Side-chain replacements in a minibinder against ferrous iron transport protein A

A phenylalanine on a helix, beside the edge of a β-sheet, marks the binding site on ferrous iron transport protein A from the Cyanobacteriota/Melainabacteria group. The binder is an 82-residue miniprotein. All structures and effects described here are computed predictions, and none has been confirmed by experiment.

Target sequence: MTLSEAKDGQWFIVERTTSDDITYQALRFGIGEGSRIQVQKNIPGGPIIISKNQLEIAIGRQLANFIEVSHSDLEGKSKK

Starting binder sequence: DEEDREIIERIIAKVLGGSDAIHKLLSYEEDGEVMFALGAGRISERELEELLRELRREGFDYKVYPGLDYPFSHYILIRRAR

The two are predicted to dock like this:
């Protein structure tokens, strides 16, 4: 699923990012493949606010479509 | 909320009207309260500081996030202060 589909309060593992520019900028905030993040707010028509290691950042909705994630806290076991 | 949007737009024009800064203001509802999200790009640290000062002067609370939303580098979530 993509980050743009995430619901408030859910935890995710970042599986991949499909744009080099986005990947580079996300790494500056410590966010890359394998990162565990929590969605704080999915603002309708606006950004998705996420947190990692107590840092909070805003991800643009169009950008969130390029970030593939899997649920961490519910199914958690991505090794399946 | 219409009045709040107009106030926020006047602050944006005052602070950013003479610069290369870009912005997008949207409103949304959270728990029955009208909220605002202001995306801002090409904004200097001084301009951001002035924006936040003007928002507080007009009785708003805010929280600033760094943004990954080209061309916006920041998002500011704004609500009427309690």

In the starting complex, the binder's third strand forms backbone hydrogen bonds with target Ala58 and Gly60 and sets Pro66 and Leu68 against the phenylalanine, target Phe29. Its first and fourth strands reach target Lys41, Ile43 and Pro47. Each design below is made from, and compared with, the template, meaning the best sequence so far.

Design 1. Lys24Arg alters a residue in the binder's first strand that only grazes target Gly45. Predicted binding is essentially unchanged, and the template stays. Arginine makes the same faint contact, while binder Pro66 loses its packing against target Ile57. Exchanging two long, positive side chains at the margin of the site seems to matter little.

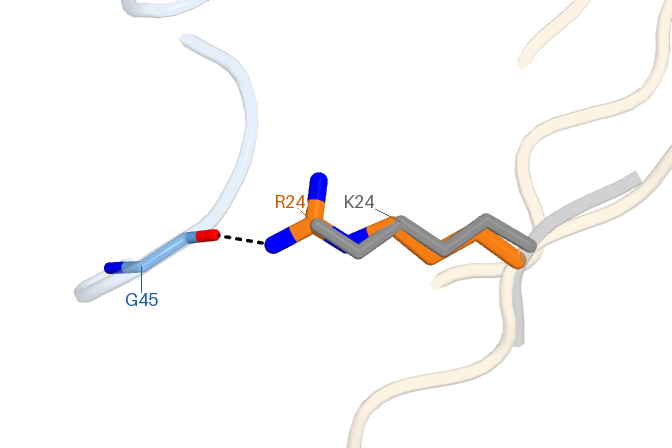
Lys24Arg near target Gly45, with the old side chain in gray, the new one in orange and the target in blue. These views use one predicted model apiece and draw its polar contacts as dashes; the text goes by what most predictions agree on, which may be fewer bonds.

Design 2. Leu68Met replaces a third-strand leucine that lies against target Gln25, Ala26, Phe29, Ile57 and Ile59. Predicted affinity rises, and this design becomes the template. Methionine keeps the backbone hydrogen bonds and the same neighbors except Ile57, which binder Pro66 also leaves. Added contacts therefore do not explain the gain; a flexible, unbranched side chain may simply settle more comfortably between the target's helix and strand.

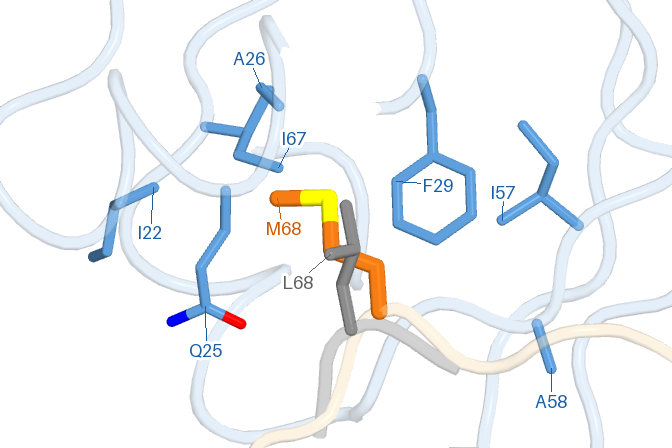
Leu68Met among target residues including Gln25, Ala26, Phe29, Ile57 and Ala58.

Design 3. Asp69Val changes the next binder residue, a loop aspartate resting on target Gly60. Computed binding goes down sharply, so aspartate is retained. Valine merely brushes target Gln25 and Leu63, and binder Met68 loses its backbone hydrogen bond to Gly60. A nonpolar, β-branched residue probably disturbs the loop shape that holds the end of the strand against the target.

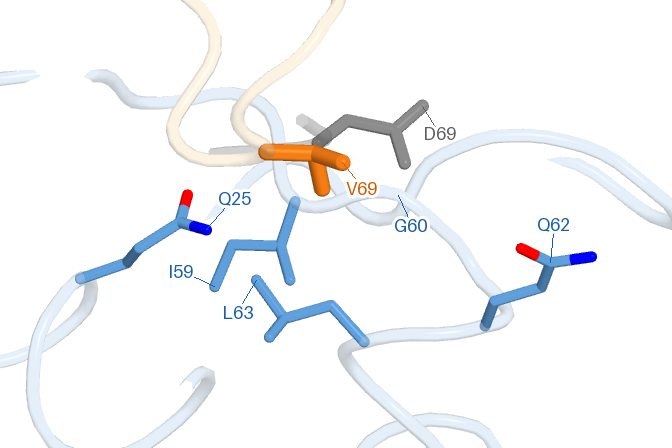
Asp69Val with target Gln25, Ile59, Gly60, Gln62 and Leu63.

Design 4. Met68Trp puts an indole ring where the binder's methionine meets target Gln25, Ala26, Phe29 and Ile59. The result is expected to be a weaker binder and is set aside. Tryptophan keeps those neighbors and also reaches target Leu63 and Ile67, but the backbone hydrogen bond to Gly60 disappears. The rigid ring may obtain its wider contact at the expense of strand pairing.

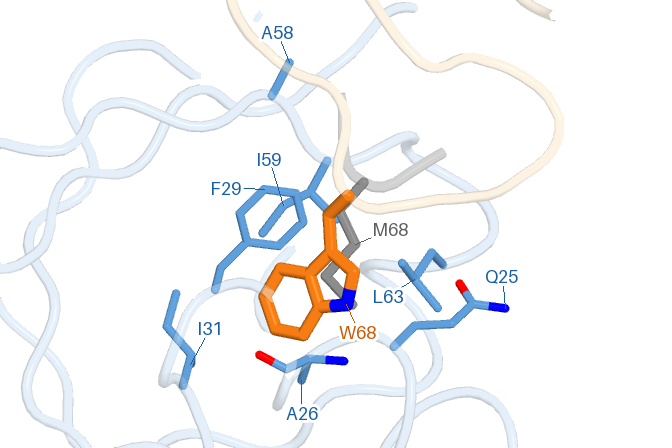
Met68Trp among target residues including Gln25, Ala26, Phe29, Ile59 and Leu63.

Design 5. In the binder's first strand, Tyr28Arg replaces a ring that leans on target Ile43. The calculation disfavors the change, and tyrosine stays. On the target, arginine forms a salt bridge with Asp8, hydrogen-bonds to the Asn42 backbone and touches Pro44, but it also approaches the positive Lys41. Binder Leu77 shifts from target Ile43 to Ile49, while binder Met35 takes up contact with Ile43. Charge repulsion and rearranged packing plausibly outweigh the new polar bonds.

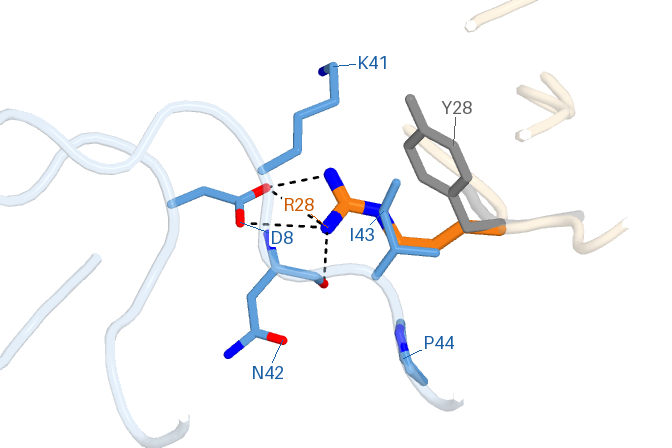
Tyr28Arg, with the old binder laid onto the new pose, beside target Asp8, Lys41, Asn42, Ile43 and Pro44.

Design 6. Gly67Ala adds a methyl group to a third-strand residue in only light contact with target Phe29 and Ala58. Predicted binding is stronger, and the template now carries both Ala67 and Met68. Alanine touches the same residues just as lightly, so the contacts offer no explanation. One possibility is that it restricts the backbone, steadying the pairing strand while adding very little bulk.

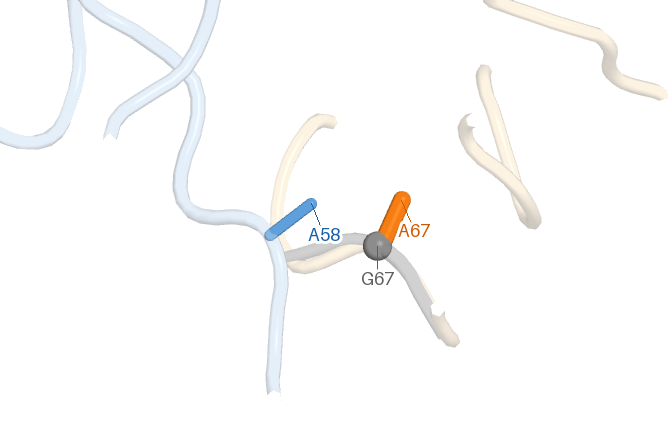
Gly67Ala beside target Ala58.

Design 7. Tyr70Gly removes a binder loop side chain that only skims target Gln25. Predicted affinity falls, and the replacement is dropped. Glycine has no lasting contact with the target, and target Gly60 loses both its hydrogen bond with binder Met68 and its packing with binder Asp69. The tyrosine appears to support its neighbors, perhaps by keeping the loop less mobile than glycine can.

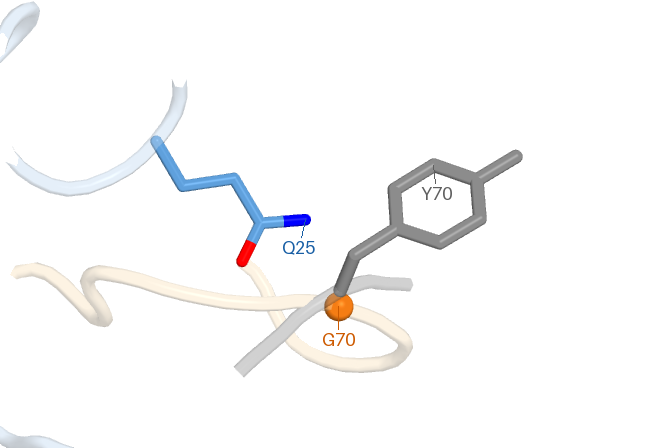
Tyr70Gly near target Gln25.

Design 8. Ala67Tyr introduces an aromatic ring where the binder's alanine lightly touches target Phe29 and Ala58. Predicted binding is much weaker, so the template keeps alanine. The new tyrosine presses against target Pro47 and Ala58, and binder Tyr75 gains contact with target Ile43. Because Tyr75 already covers Pro47 and Ala58, the added ring probably crowds an occupied space.

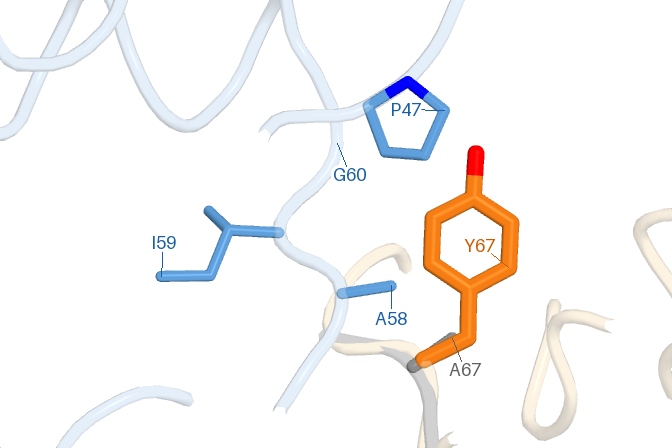
Ala67Tyr with target Pro47, Ala58, Ile59 and Gly60.

Design 9. Leu26Trp enlarges a first-strand binder residue that sits loosely along the target from Ile43 to Gly46. Computed binding goes down, and leucine remains. Tryptophan packs against target Gly46 and Pro47 with no contact lost elsewhere, which leaves the cause unclear. This tight bend in the target may accommodate a large ring poorly.

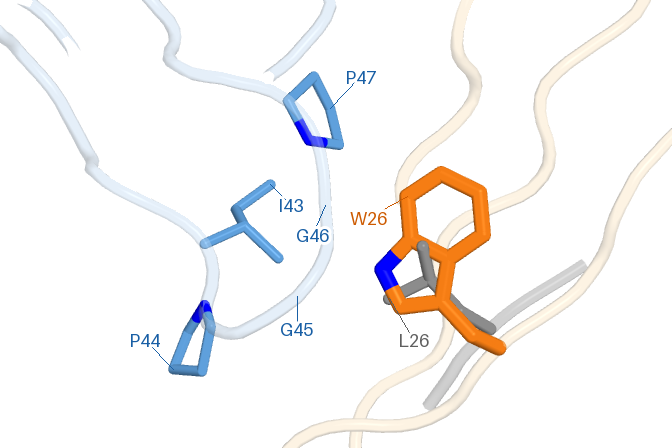
Leu26Trp alongside target Ile43, Pro44, Gly45, Gly46 and Pro47.

Design 10. Ile7Ala shortens a side chain in the binder's first helix that has no persistent contact with the target. Predicted affinity holds level, and the template is unchanged. Alanine is likewise out of contact, which probably accounts for the lack of effect.

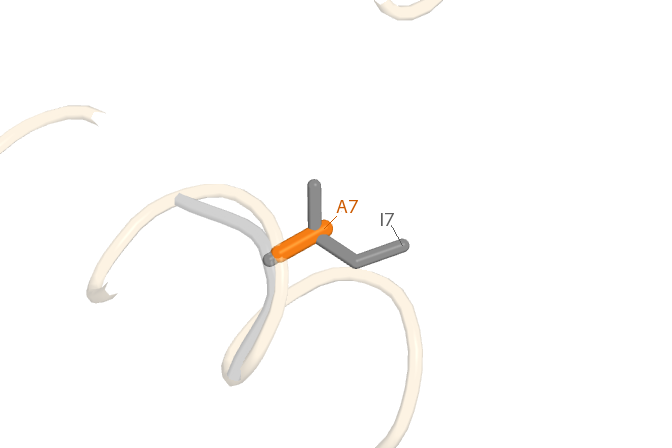
Ile7Ala, with no target residue near enough to be drawn.

Design 11. Lys63Leu replaces the binder's third-strand lysine, which forms a salt bridge with target Glu56. The calculation neither favors nor disfavors it, and lysine is kept. Leucine gives up the bridge and finds no steady partner on the target. The ion pair evidently contributes little, as is common where water competes for surface charges.

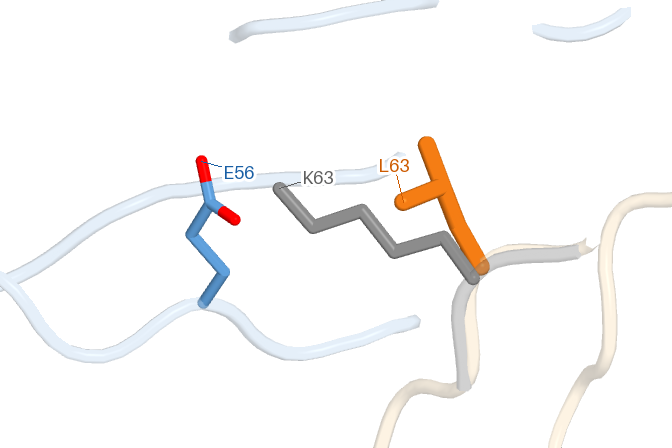
Lys63Leu near target Glu56.

Design 12. His23Tyr exchanges one ring for another at a first-strand binder position that does not engage the target. Computed binding stays about the same, and the replacement is not carried forward. Tyrosine makes no stable contact either, suggesting that this position lies outside the working interface.

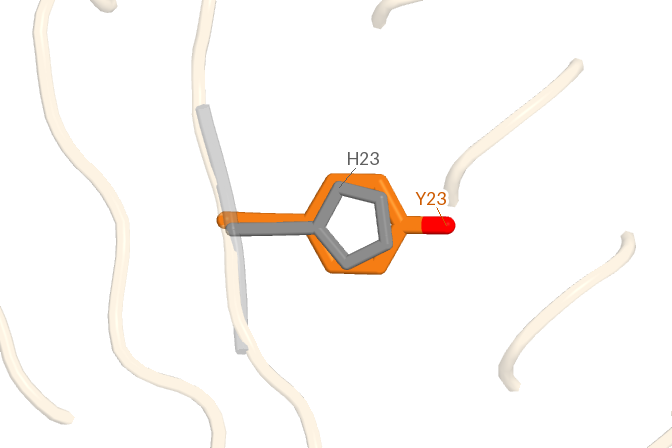
His23Tyr, with no target residue within drawing range.

Design 13. Tyr75Trp widens the ring in the binder's fourth strand that covers target Pro47 and Ala58. The design is expected to bind about as well as the template, which stands. Tryptophan covers the same residues. Either aromatic face seems sufficient for this small nonpolar patch.

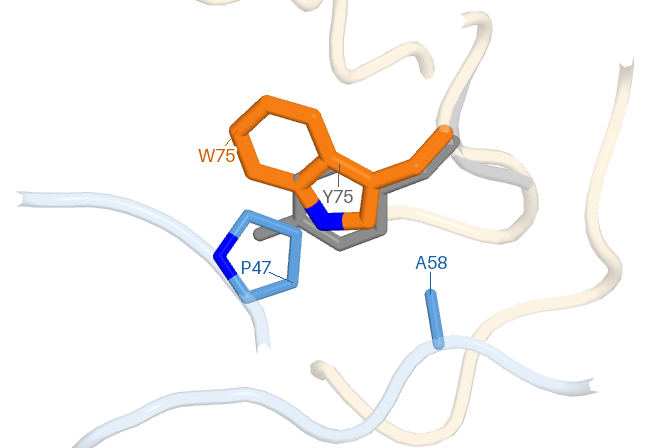
Tyr75Trp with target Pro47 and Ala58.

Design 14. Met68His places an imidazole where the binder's methionine contacts target Gln25, Ala26, Phe29 and Ile59. Predicted binding is weaker, and methionine stays. Histidine preserves the backbone hydrogen bonds and meets target Phe29, Ile57 and Ile59, but leaves Gln25 and Ala26; elsewhere, binder Tyr28 gains contact with target Lys41. A rigid, polar ring probably suits this largely nonpolar pocket less well than a pliable chain.

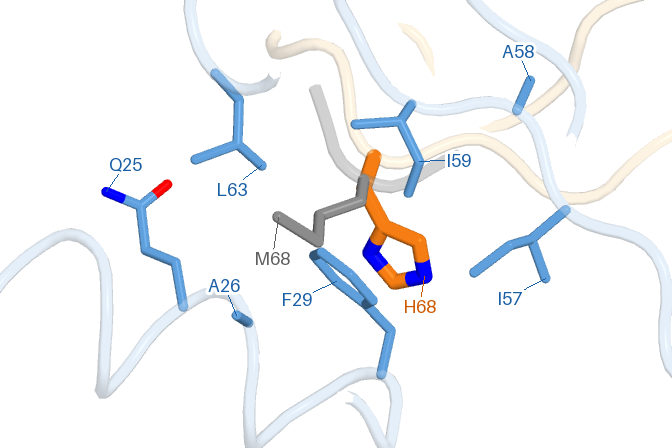
Met68His among target residues including Gln25, Ala26, Phe29, Ile57 and Ile59.

Design 15. Ala67Met lengthens the small binder residue that grazes target Phe29 and Ala58. Predicted affinity falls steeply, and alanine is again retained. Like tyrosine at this position, methionine lies against target Pro47 and Ala58, while binder Tyr75 picks up target Ile43. That a flexible chain and a ring behave alike points to size as the likely problem.

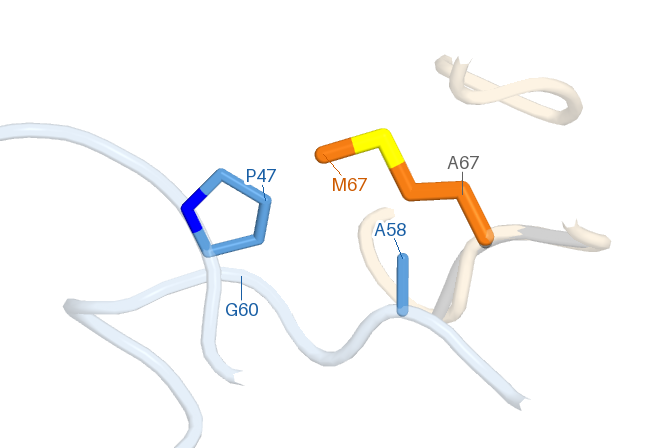
Ala67Met with target Pro47, Ala58 and Gly60.

Design 16. Tyr28Val trims the first-strand binder residue that, in the current template, rests on target Ile43 and Pro44. Computed binding hardly moves, so tyrosine remains. Valine keeps the Ile43 contact, and binder Tyr65 gains one with target Ala58. Taken with the arginine result, this suggests that modest, uncharged packing on Ile43 is enough here.

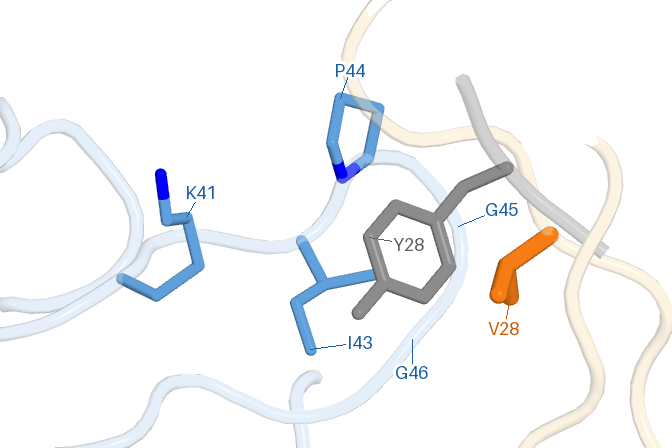
Tyr28Val beside target Lys41, Ile43, Pro44, Gly45 and Gly46.

The best design overall is design 6, Gly67Ala/Leu68Met. Its interface is predicted with confidence, and it is expected to be a much stronger binder than the starting sequence.

Final binder sequence: DEEDREIIERIIAKVLGGSDAIHKLLSYEEDGEVMFALGAGRISERELEELLRELRREGFDYKVYPAMDYPFSHYILIRRAR

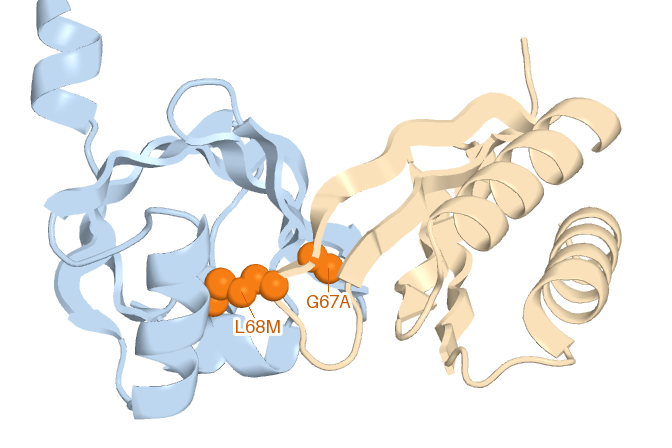
The final complex, with the target in pale blue, the binder in pale orange and the side chains of Gly67Ala/Leu68Met as orange spheres.

For this target, the predictions favor a binder strand whose backbone, at Pro66 and Met68, pairs with target Ala58 and Gly60. Binder position 68 does best with a flexible, nonpolar side chain beside target Phe29: methionine is preferred to leucine, tryptophan and histidine. Position 67 needs to be small, with alanine preferred to glycine, and tyrosine and methionine strongly disfavored. In the following binder loop, Asp69 and Tyr70 are worth keeping, since valine at the former or glycine at the latter costs the hydrogen bond to target Gly60.

Around this strand, the modelled interface uses an aromatic ring at binder position 75 over target Pro47 and Ala58, and accepts tyrosine or valine at position 28 on target Ile43. Binder Tyr65 and Leu77 add packing and Glu30 pairs with target Lys41, although their importance is untested; the salt bridge from binder Lys63 appears dispensable. The calculations argue against arginine at binder position 28, near target Lys41, and against tryptophan at position 26. Above all, they favor preserving the fit of the paired strand over enlarging side chains to touch more of the target.